The target is tubulin-specific chaperone A from a leotiomyceta fungus: MAPPSALNIATQSVNRLVREESYYHKEQTSQEARIKKLQDEIAANSPDLDSNAPYVLKQEQTALEETKAVFGPLIDRIAGAVQKLEEQIAISESEGSASEEDLKKAKEALENGKKVTETV

The starting binder is a 116-residue nanobody: EVQLQASGGGLVQAGGSLRLSCAASRSLDDMLRIGWYRQAPGKQRELVASILGIDYTFYPDSVKGRFAISRDNAENTVYLQMNSLKPEDTAVYYCNTKDFDSRDFWGQGTQVTVSS

Predicted starting complex, target first:
Amino acid sequence: MAPPSALNIATQSVNRLVREESYYHKEQTSQEARIKKLQDEIAANSPDLDSNAPYVLKQEQTALEETKAVFGPLIDRIAGAVQKLEEQIAISESEGSASEEDLKKAKEALENGKKVTETV
Amino acid sequence: EVQLQASGGGLVQAGGSLRLSCAASRSLDDMLRIGWYRQAPGKQRELVASILGIDYTFYPDSVKGRFAISRDNAENTVYLQMNSLKPEDTAVYYCNTKDFDSRDFWGQGTQVTVSS
Repeated sequence: MAPPSALNIATQSVNRLVREESYYHKEQTSQEARIKKLQDEIAANSPDLDSNAPYVLKQEQTALEETKAVFGPLIDRIAGAVQKLEEQIAISESEGSASEEDLKKAKEALENGKKVTETV
Repeated sequence: EVQLQASGGGLVQAGGSLRLSCAASRSLDDMLRIGWYRQAPGKQRELVASILGIDYTFYPDSVKGRFAISRDNAENTVYLQMNSLKPEDTAVYYCNTKDFDSRDFWGQGTQVTVSS
């Protein structure tokens, strides 16, 4: 396979980062649900509760903090990747150096990246 | 399915260094989170380093400043550089990845033993 062009690299960068953003929102929702369930079980003082439950809760709370901390840097990185992709689209259109398919993929990635940075 | 092969463990004197490697059977770009964990006898498994997304790294205080996680995407390999090793770092070390479908994959452990 031929090495990826600068346009394709910039396209893939935006797509990867947007996918990460979507997943971290799903992960945060899942983490919050697990934390609430553990908190309720500990508060109910169930006799069958694993003796490690308070330790597991602390681990889950740390993981949630880790996930929440990602969004600031991630949004900044998406904005930078979007800017680079805009530049590569403009270069490719000026030079006529990219296929119609690659330009379509690039413009779709650009739209998705802009949506993410606009919801901040 | 992802296969992970961890290596690089061994016996080292306190104050010494080791570098662990974890070779993945799939591209690391397909992974949301990459981590190293350890488990000493009689203790709970604990995280020692992770990379979230492309390059956001996390370390617990017990190893911060001494351990460094990195990856080489061309080799599909994750590394853990461990410096200033202490006897309490003695454990089996495991690498782990999580993909974008929330599936966890674990490698075989590699033993690290730090003598005084």

The site is a helical surface of the target, with Arg16, Arg19, Glu20, Tyr23 and Tyr24 on one stretch and Glu66, Ala69, Val70, Pro73 and Arg77 on another. Numbering is sequential along each chain, with no antibody scheme. All structures and outcomes here are computed, not measured. Every swap is in the binder, and each mutant is built on and compared with the current lead.

Problem: The binder's CDR2 residue Leu52 rests against the target's Tyr24, Glu66 and Val70, and its neighbor Tyr56 against Val70. Would dropping L52H/Y56F from the panel mean missing a better binder?

Solution: Yes, it is predicted to bind better and becomes the current lead. His52 keeps leucine's packing and adds hydrogen bonds to Tyr24 and Glu66, while Phe56 spreads over Ala69, Val70 and Pro73. Two backbone hydrogen bonds to Tyr24 disappear, but either swap could plausibly repay that.

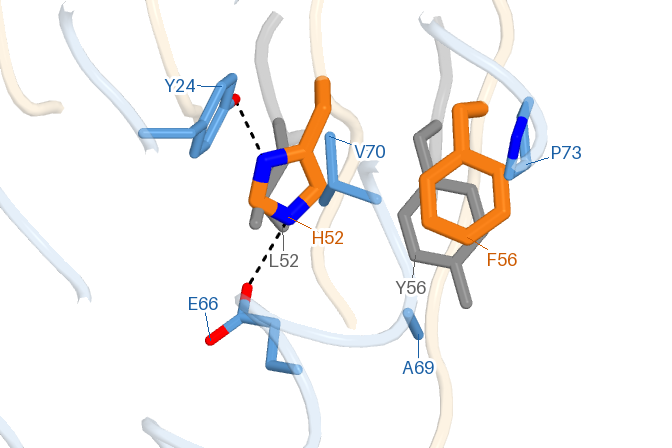
L52H/Y56F beside the target's Tyr24, Glu66, Ala69, Val70 and Pro73, with old side chains gray, new ones orange and target residues blue. These views use one predicted model apiece and draw its polar contacts as dashes; the description keeps to bonds found in a majority of the models.

Problem: The binder's Leu32 (CDR1) touches the target's Glu20, Tyr23 and Tyr24, Phe58 (CDR2) covers Thr62, Glu65 and Glu66, and Lys98 (CDR3) leans on Tyr23. What's the verdict on L32D/F58Y/K98N?

Solution: Strongly detrimental in the prediction, with no reliable placement of the binder. Aspartate near the target's Glu20 could be repelled, but three simultaneous swaps obscure the cause.

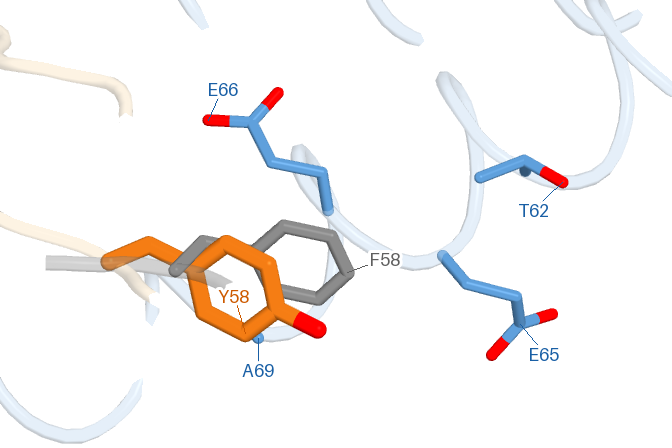
F58Y with the target's Thr62, Glu65, Glu66 and Ala69.

Problem: The binder's His52 bridges the target's Tyr24 and Glu66, and Phe100 in CDR3 lies against Arg16, Arg19 and Glu20. Does H52R/F100Y weaken or strengthen the association?

Solution: It weakens the predicted association greatly, leaving no trustworthy complex. Arginine may be too long for histidine's niche, though neither swap is tested alone.

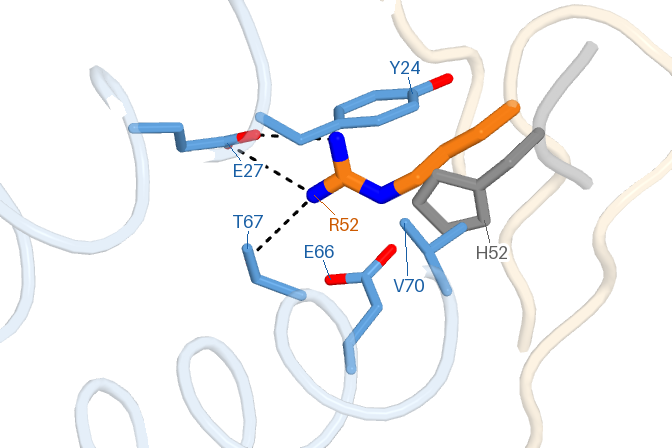
H52R with the target's Tyr24, Glu27, Glu66, Thr67 and Val70.

Problem: F58P/F100R removes the binder's rings from the target's Thr62, Glu65 and Glu66 and from Arg16, Arg19 and Glu20. Does it disrupt the association?

Solution: Yes, modelled binding declines. The binder shifts, and Pro58 reaches only Glu66. Arg100 pairs with Glu20 and touches Tyr23, but the binder's Asp55 loses its salt bridge to Arg77. The new charge pair apparently cannot cover the losses.

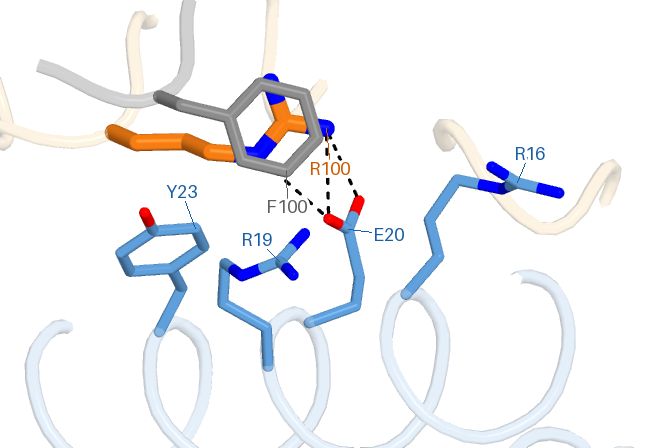
F100R with the target's Arg16, Arg19, Glu20 and Tyr23.

Problem: The binder's His52 hydrogen-bonds to the target's Tyr24 and Glu66, and Lys98 touches Tyr23. Would binding suffer with H52L/K98R?

Solution: Yes, predicted binding suffers badly. In a shifted pose, Leu52 contacts only Tyr24, Arg98 just grazes Glu27, and the binder's Ser50 lets go of Glu66. A loosened hold on that glutamate may be part of the cost.

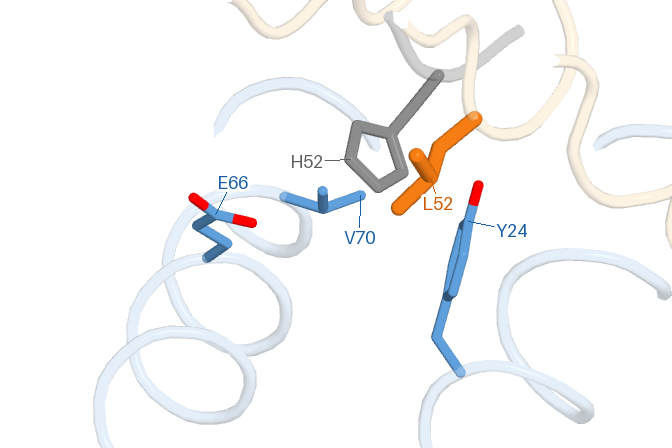
H52L with the target's Tyr24, Glu66 and Val70.

Problem: The binder's Leu32 sits against the target's Glu20, Tyr23 and Tyr24, and Phe58 against Thr62, Glu65 and Glu66. Would skipping L32Y/F58L mean missing a better binder?

Solution: No, it is predicted to bind far worse. Tyr32 keeps both tyrosines and gains a backbone hydrogen bond to Tyr24, but loses Glu20. Leu58 retains only Glu66. Thinner packing at either position could be responsible.

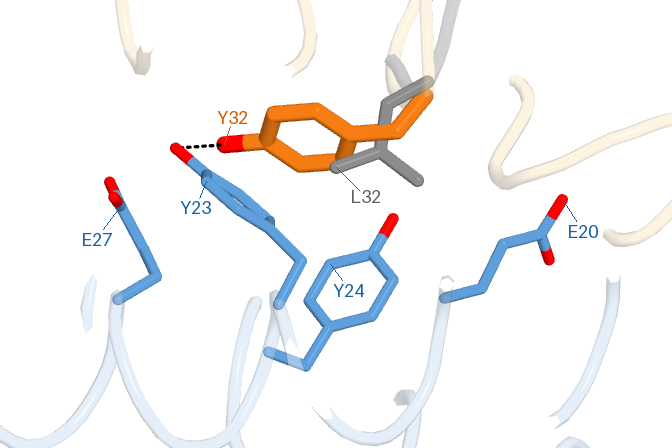
L32Y with the target's Glu20, Tyr23, Tyr24 and Glu27.

Problem: The binder's Lys98 rests on the target's Tyr23. What's the verdict on K98R alone?

Solution: Neutral in the model, so the lead keeps lysine. Arg98 hydrogen-bonds to Tyr23 and forms a salt bridge with Glu27, perhaps earning little because water competes for such contacts. The earlier H52L/K98R loss therefore points to H52L or to the combination.

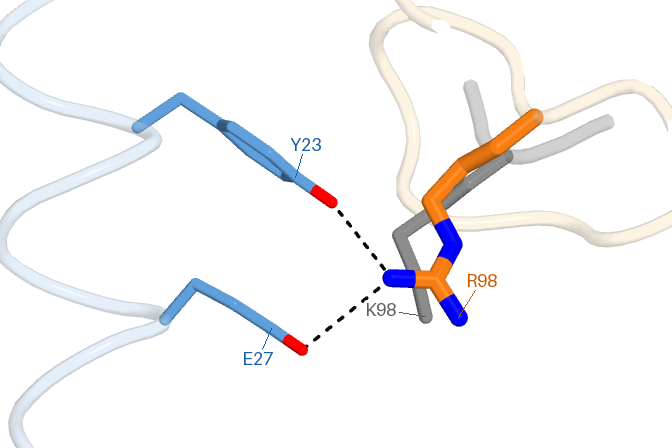
K98R with the target's Tyr23 and Glu27.

Problem: The binder's Phe56 covers the target's Ala69, Val70 and Pro73, while Phe100 meets Arg16, Arg19 and Glu20. Does F56H/F100L weaken or strengthen the association?

Solution: Neither, by prediction, and the lead stands. His56 still covers Val70 and Pro73 and hydrogen-bonds to the Ala69 backbone. Leu100 stays against both arginines. Each seems to preserve enough of the old packing.

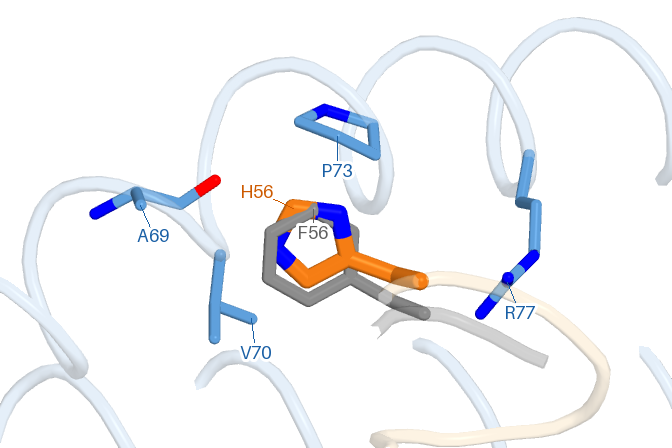
F56H with the target's Ala69, Val70, Pro73 and Arg77.

Problem: The binder's His52 nestles among the target's Tyr24, Glu66 and Val70, with Phe56 on Ala69, Val70 and Pro73. Does H52A/F56Y disrupt the association?

Solution: Yes, severely: the prediction finds no convincing pose. The starting design docked with Tyr56, so suspicion falls on alanine, which is probably too small to span the gap.

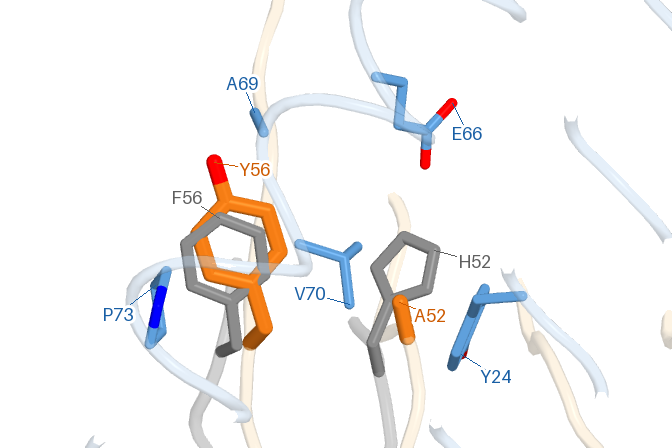
H52A/F56Y with the target's Tyr24, Glu66, Ala69, Val70 and Pro73.

Problem: The binder's Leu32 touches the target's Glu20, Tyr23 and Tyr24, Asp55 in CDR2 pairs with Arg77, and Phe100 meets Arg16, Arg19 and Glu20. Would binding suffer with L32V/D55W/F100Y?

Solution: No, computed binding holds steady, and the lead is unchanged. Val32 keeps leucine's partners, and Tyr100 hydrogen-bonds to Glu20. Trp55 gives up the salt bridge to lie across Val70, Pro73, Leu74 and Arg77, possibly an even trade. Tolerance of Tyr100 here makes arginine the likelier problem in H52R/F100Y.

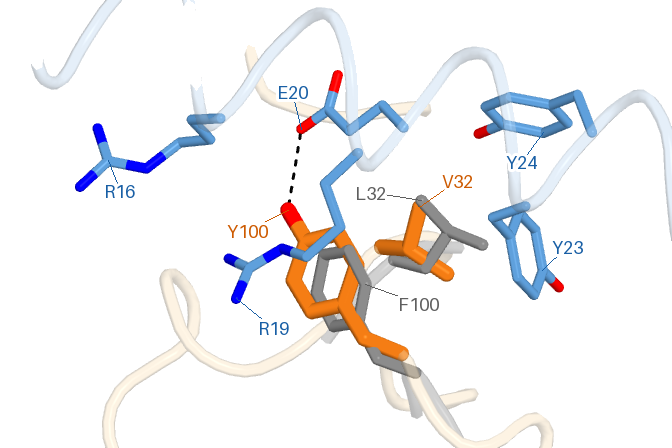
L32V/F100Y with the target's Arg16, Arg19, Glu20, Tyr23 and Tyr24.

Problem: The binder's Phe58 lies over the target's Thr62, Glu65 and Glu66. Would leaving out F58R mean missing a better binder?

Solution: No, predicted binding falls sharply. Arg58 forms a salt bridge with Glu66, but the binder's Arg33, Ser50 and His52 all lose their polar bonds to it. The newcomer seems to displace a whole network that the uncharged ring leaves intact.

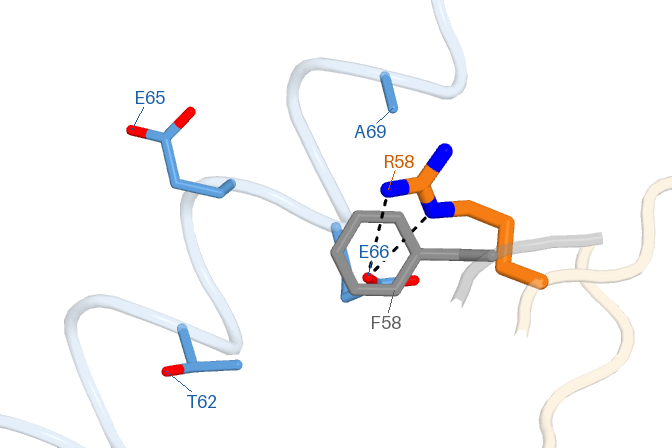
F58R with the target's Thr62, Glu65, Glu66 and Ala69.

Problem: The binder's Arg33, in CDR1, makes a salt bridge with the target's Glu66. What's the verdict on R33M?

Solution: Detrimental, says the model. Methionine only brushes Tyr24 and Glu66. It offers length without charge, so the missing salt bridge is the likely cost.

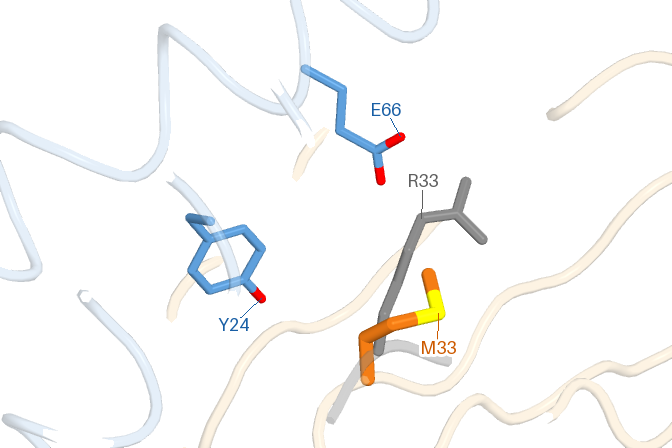
R33M with the target's Tyr24 and Glu66.

Problem: The binder's Leu32 packs against the target's Glu20, Tyr23 and Tyr24. Does L32I weaken or strengthen the association?

Solution: It strengthens the predicted association and joins the current lead. Ile32 keeps all three partners and adds a backbone hydrogen bond to Tyr24, while the binder's Met31 backbone bonds to Arg16. Branching near the backbone may seat the loop better, though these bonds also appear in mutants that bring no gain.

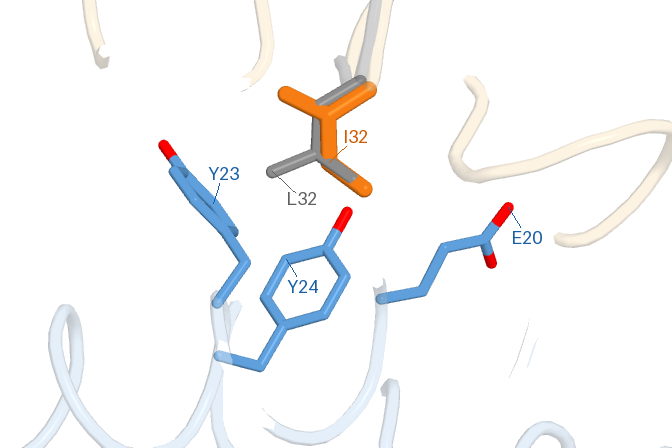
L32I with the target's Glu20, Tyr23 and Tyr24.

Problem: In this lead, the binder's Lys98 only skims the target's Tyr23. Does K98L disrupt the association?

Solution: Yes, the predicted loss is large. Leucine skims Tyr23 too, so contacts don't explain it. Since arginine was tolerated, positive charge may matter here.

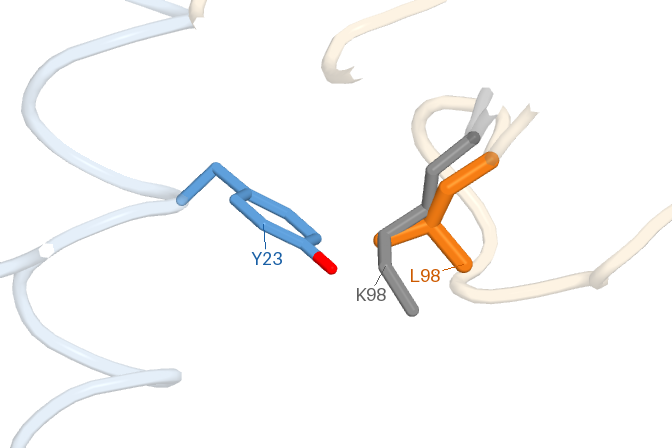
K98L with the target's Tyr23.

Problem: The binder's Phe58 now touches the target's Glu65, Glu66 and Ala69, and Phe100 still meets Arg16, Arg19 and Glu20. Would binding suffer with F58V/F100E?

Solution: Yes, heavily, with no dependable pose predicted. Valine offers much less surface than a ring, and glutamate could repel Glu20 despite the nearby arginines. Either might be at fault.

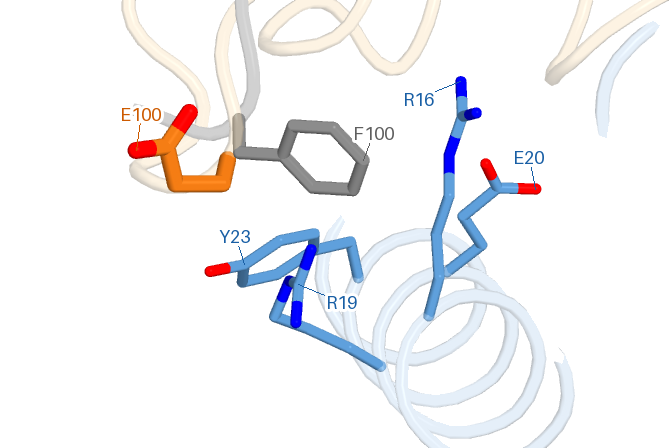
F100E with the target's Arg16, Arg19, Glu20 and Tyr23.

Problem: The binder's Arg33 and His52 both grip the target's Glu66, His52 also bonds to Tyr24, and Phe100 lies on Arg16, Arg19 and Glu20. Would dropping R33K/H52L/F100W mean missing a better binder?

Solution: No, it is predicted to bind about as well, so the lead stays. Lys33 preserves the salt bridge, Leu52 packs against Tyr24, Glu66 and Val70, and Trp100 extends to Tyr23. Leucine is thus workable at 52 in some settings, perhaps offset here by the larger ring at 100.

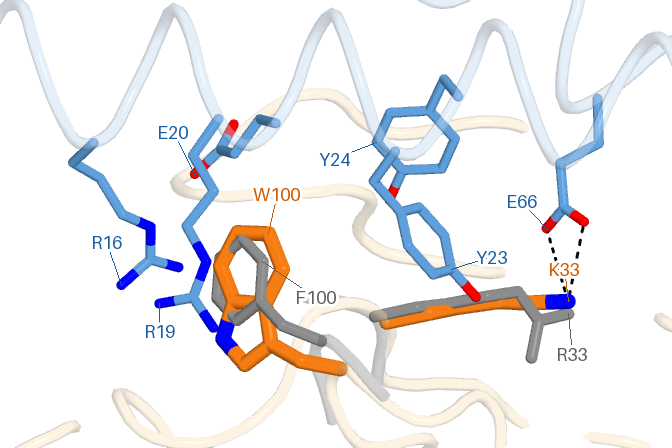
R33K/F100W with the target's Arg16, Arg19, Glu20, Tyr23, Tyr24 and Glu66.

Problem: The binder's Arg33 still pairs with the target's Glu66. What's the verdict on R33G?

Solution: Detrimental in the prediction. Glycine makes no lasting contact, and the binder's Phe58 slips off Ala69. With methionine costly and lysine tolerated, positive charge looks like the requirement.

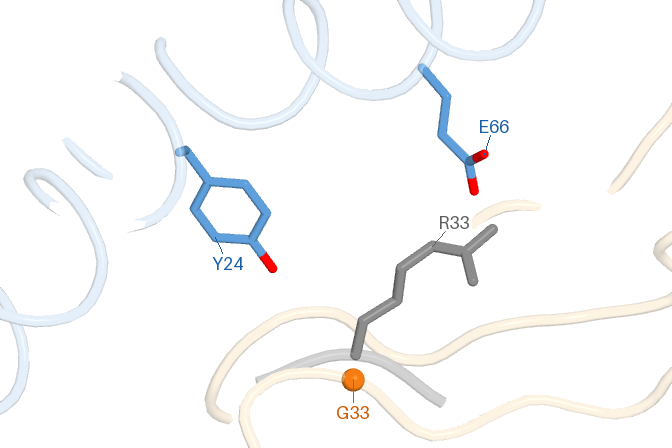
R33G with the target's Tyr24 and Glu66.

Problem: The binder's Ile34 (CDR1) has no stable target contact, Gly53 (CDR2) hardly reaches the target's Glu20, and Phe100 rests on Arg16, Arg19 and Glu20. Does I34L/G53D/F100W weaken or strengthen the association?

Solution: It strengthens predicted binding and becomes the current lead. Asp53 forms a salt bridge with Arg16, despite sitting near the like-charged Glu20. Trp100 keeps phenylalanine's partners, and Leu34 stays off the interface. The binder's Ile54 gains Pro73 and Leu74, while Ile32 loses Glu20 and its bond to Tyr24. The added salt bridge and packing may explain the gain, but no swap can be credited alone.

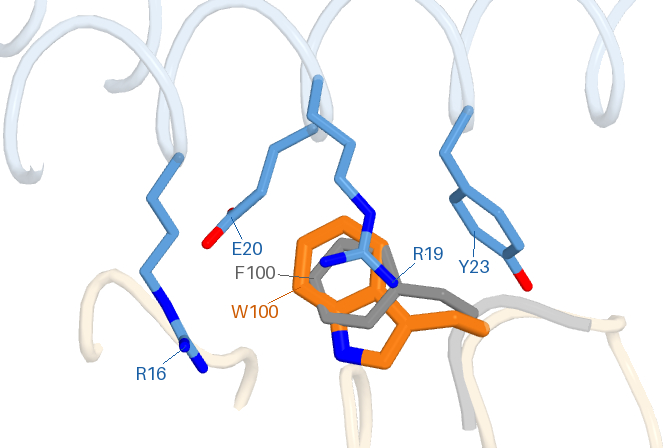
F100W with the target's Arg16, Arg19, Glu20 and Tyr23.

That mutant is the best overall, carrying L32I/I34L/L52H/G53D/Y56F/F100W. It has a confidently modelled interface and is predicted to bind far better than the start: EVQLQASGGGLVQAGGSLRLSCAASRSLDDMIRLGWYRQAPGKQRELVASIHDIDFTFYPDSVKGRFAISRDNAENTVYLQMNSLKPEDTAVYYCNTKDWDSRDFWGQGTQVTVSS

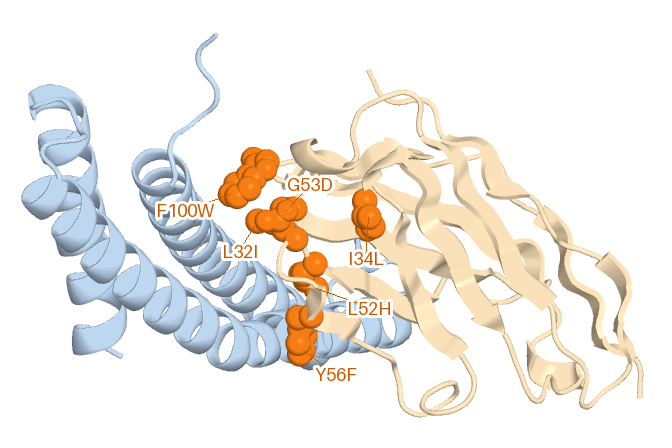
The final complex, with the target pale blue, the binder pale orange and side chains that differ from the start as orange spheres.

So what does this target want? The predictions favor a network around its Glu66: a positive side chain at binder position 33, Ser50 and His52 as hydrogen-bond partners, and Phe58 lying alongside. They favor branched, nonpolar isoleucine at 32 against the target's Tyr23 and Tyr24, and a ring at 56 over Ala69, Val70 and Pro73. The target's Arg16, Arg19 and Glu20 suit a bulky, uncharged residue at 100, with tryptophan in the best design and Asp53 pairing with Arg16. Position 98 appears to need lysine or arginine despite its light contact.

The predictions disfavor removing the charge at 33 or 98 and crowding Glu66 with an arginine at 58. Every mutant that replaces Phe58 fares worse. So do those with alanine or arginine at 52, aspartate or tyrosine at 32, or a charge at 100, though these appear only alongside other swaps.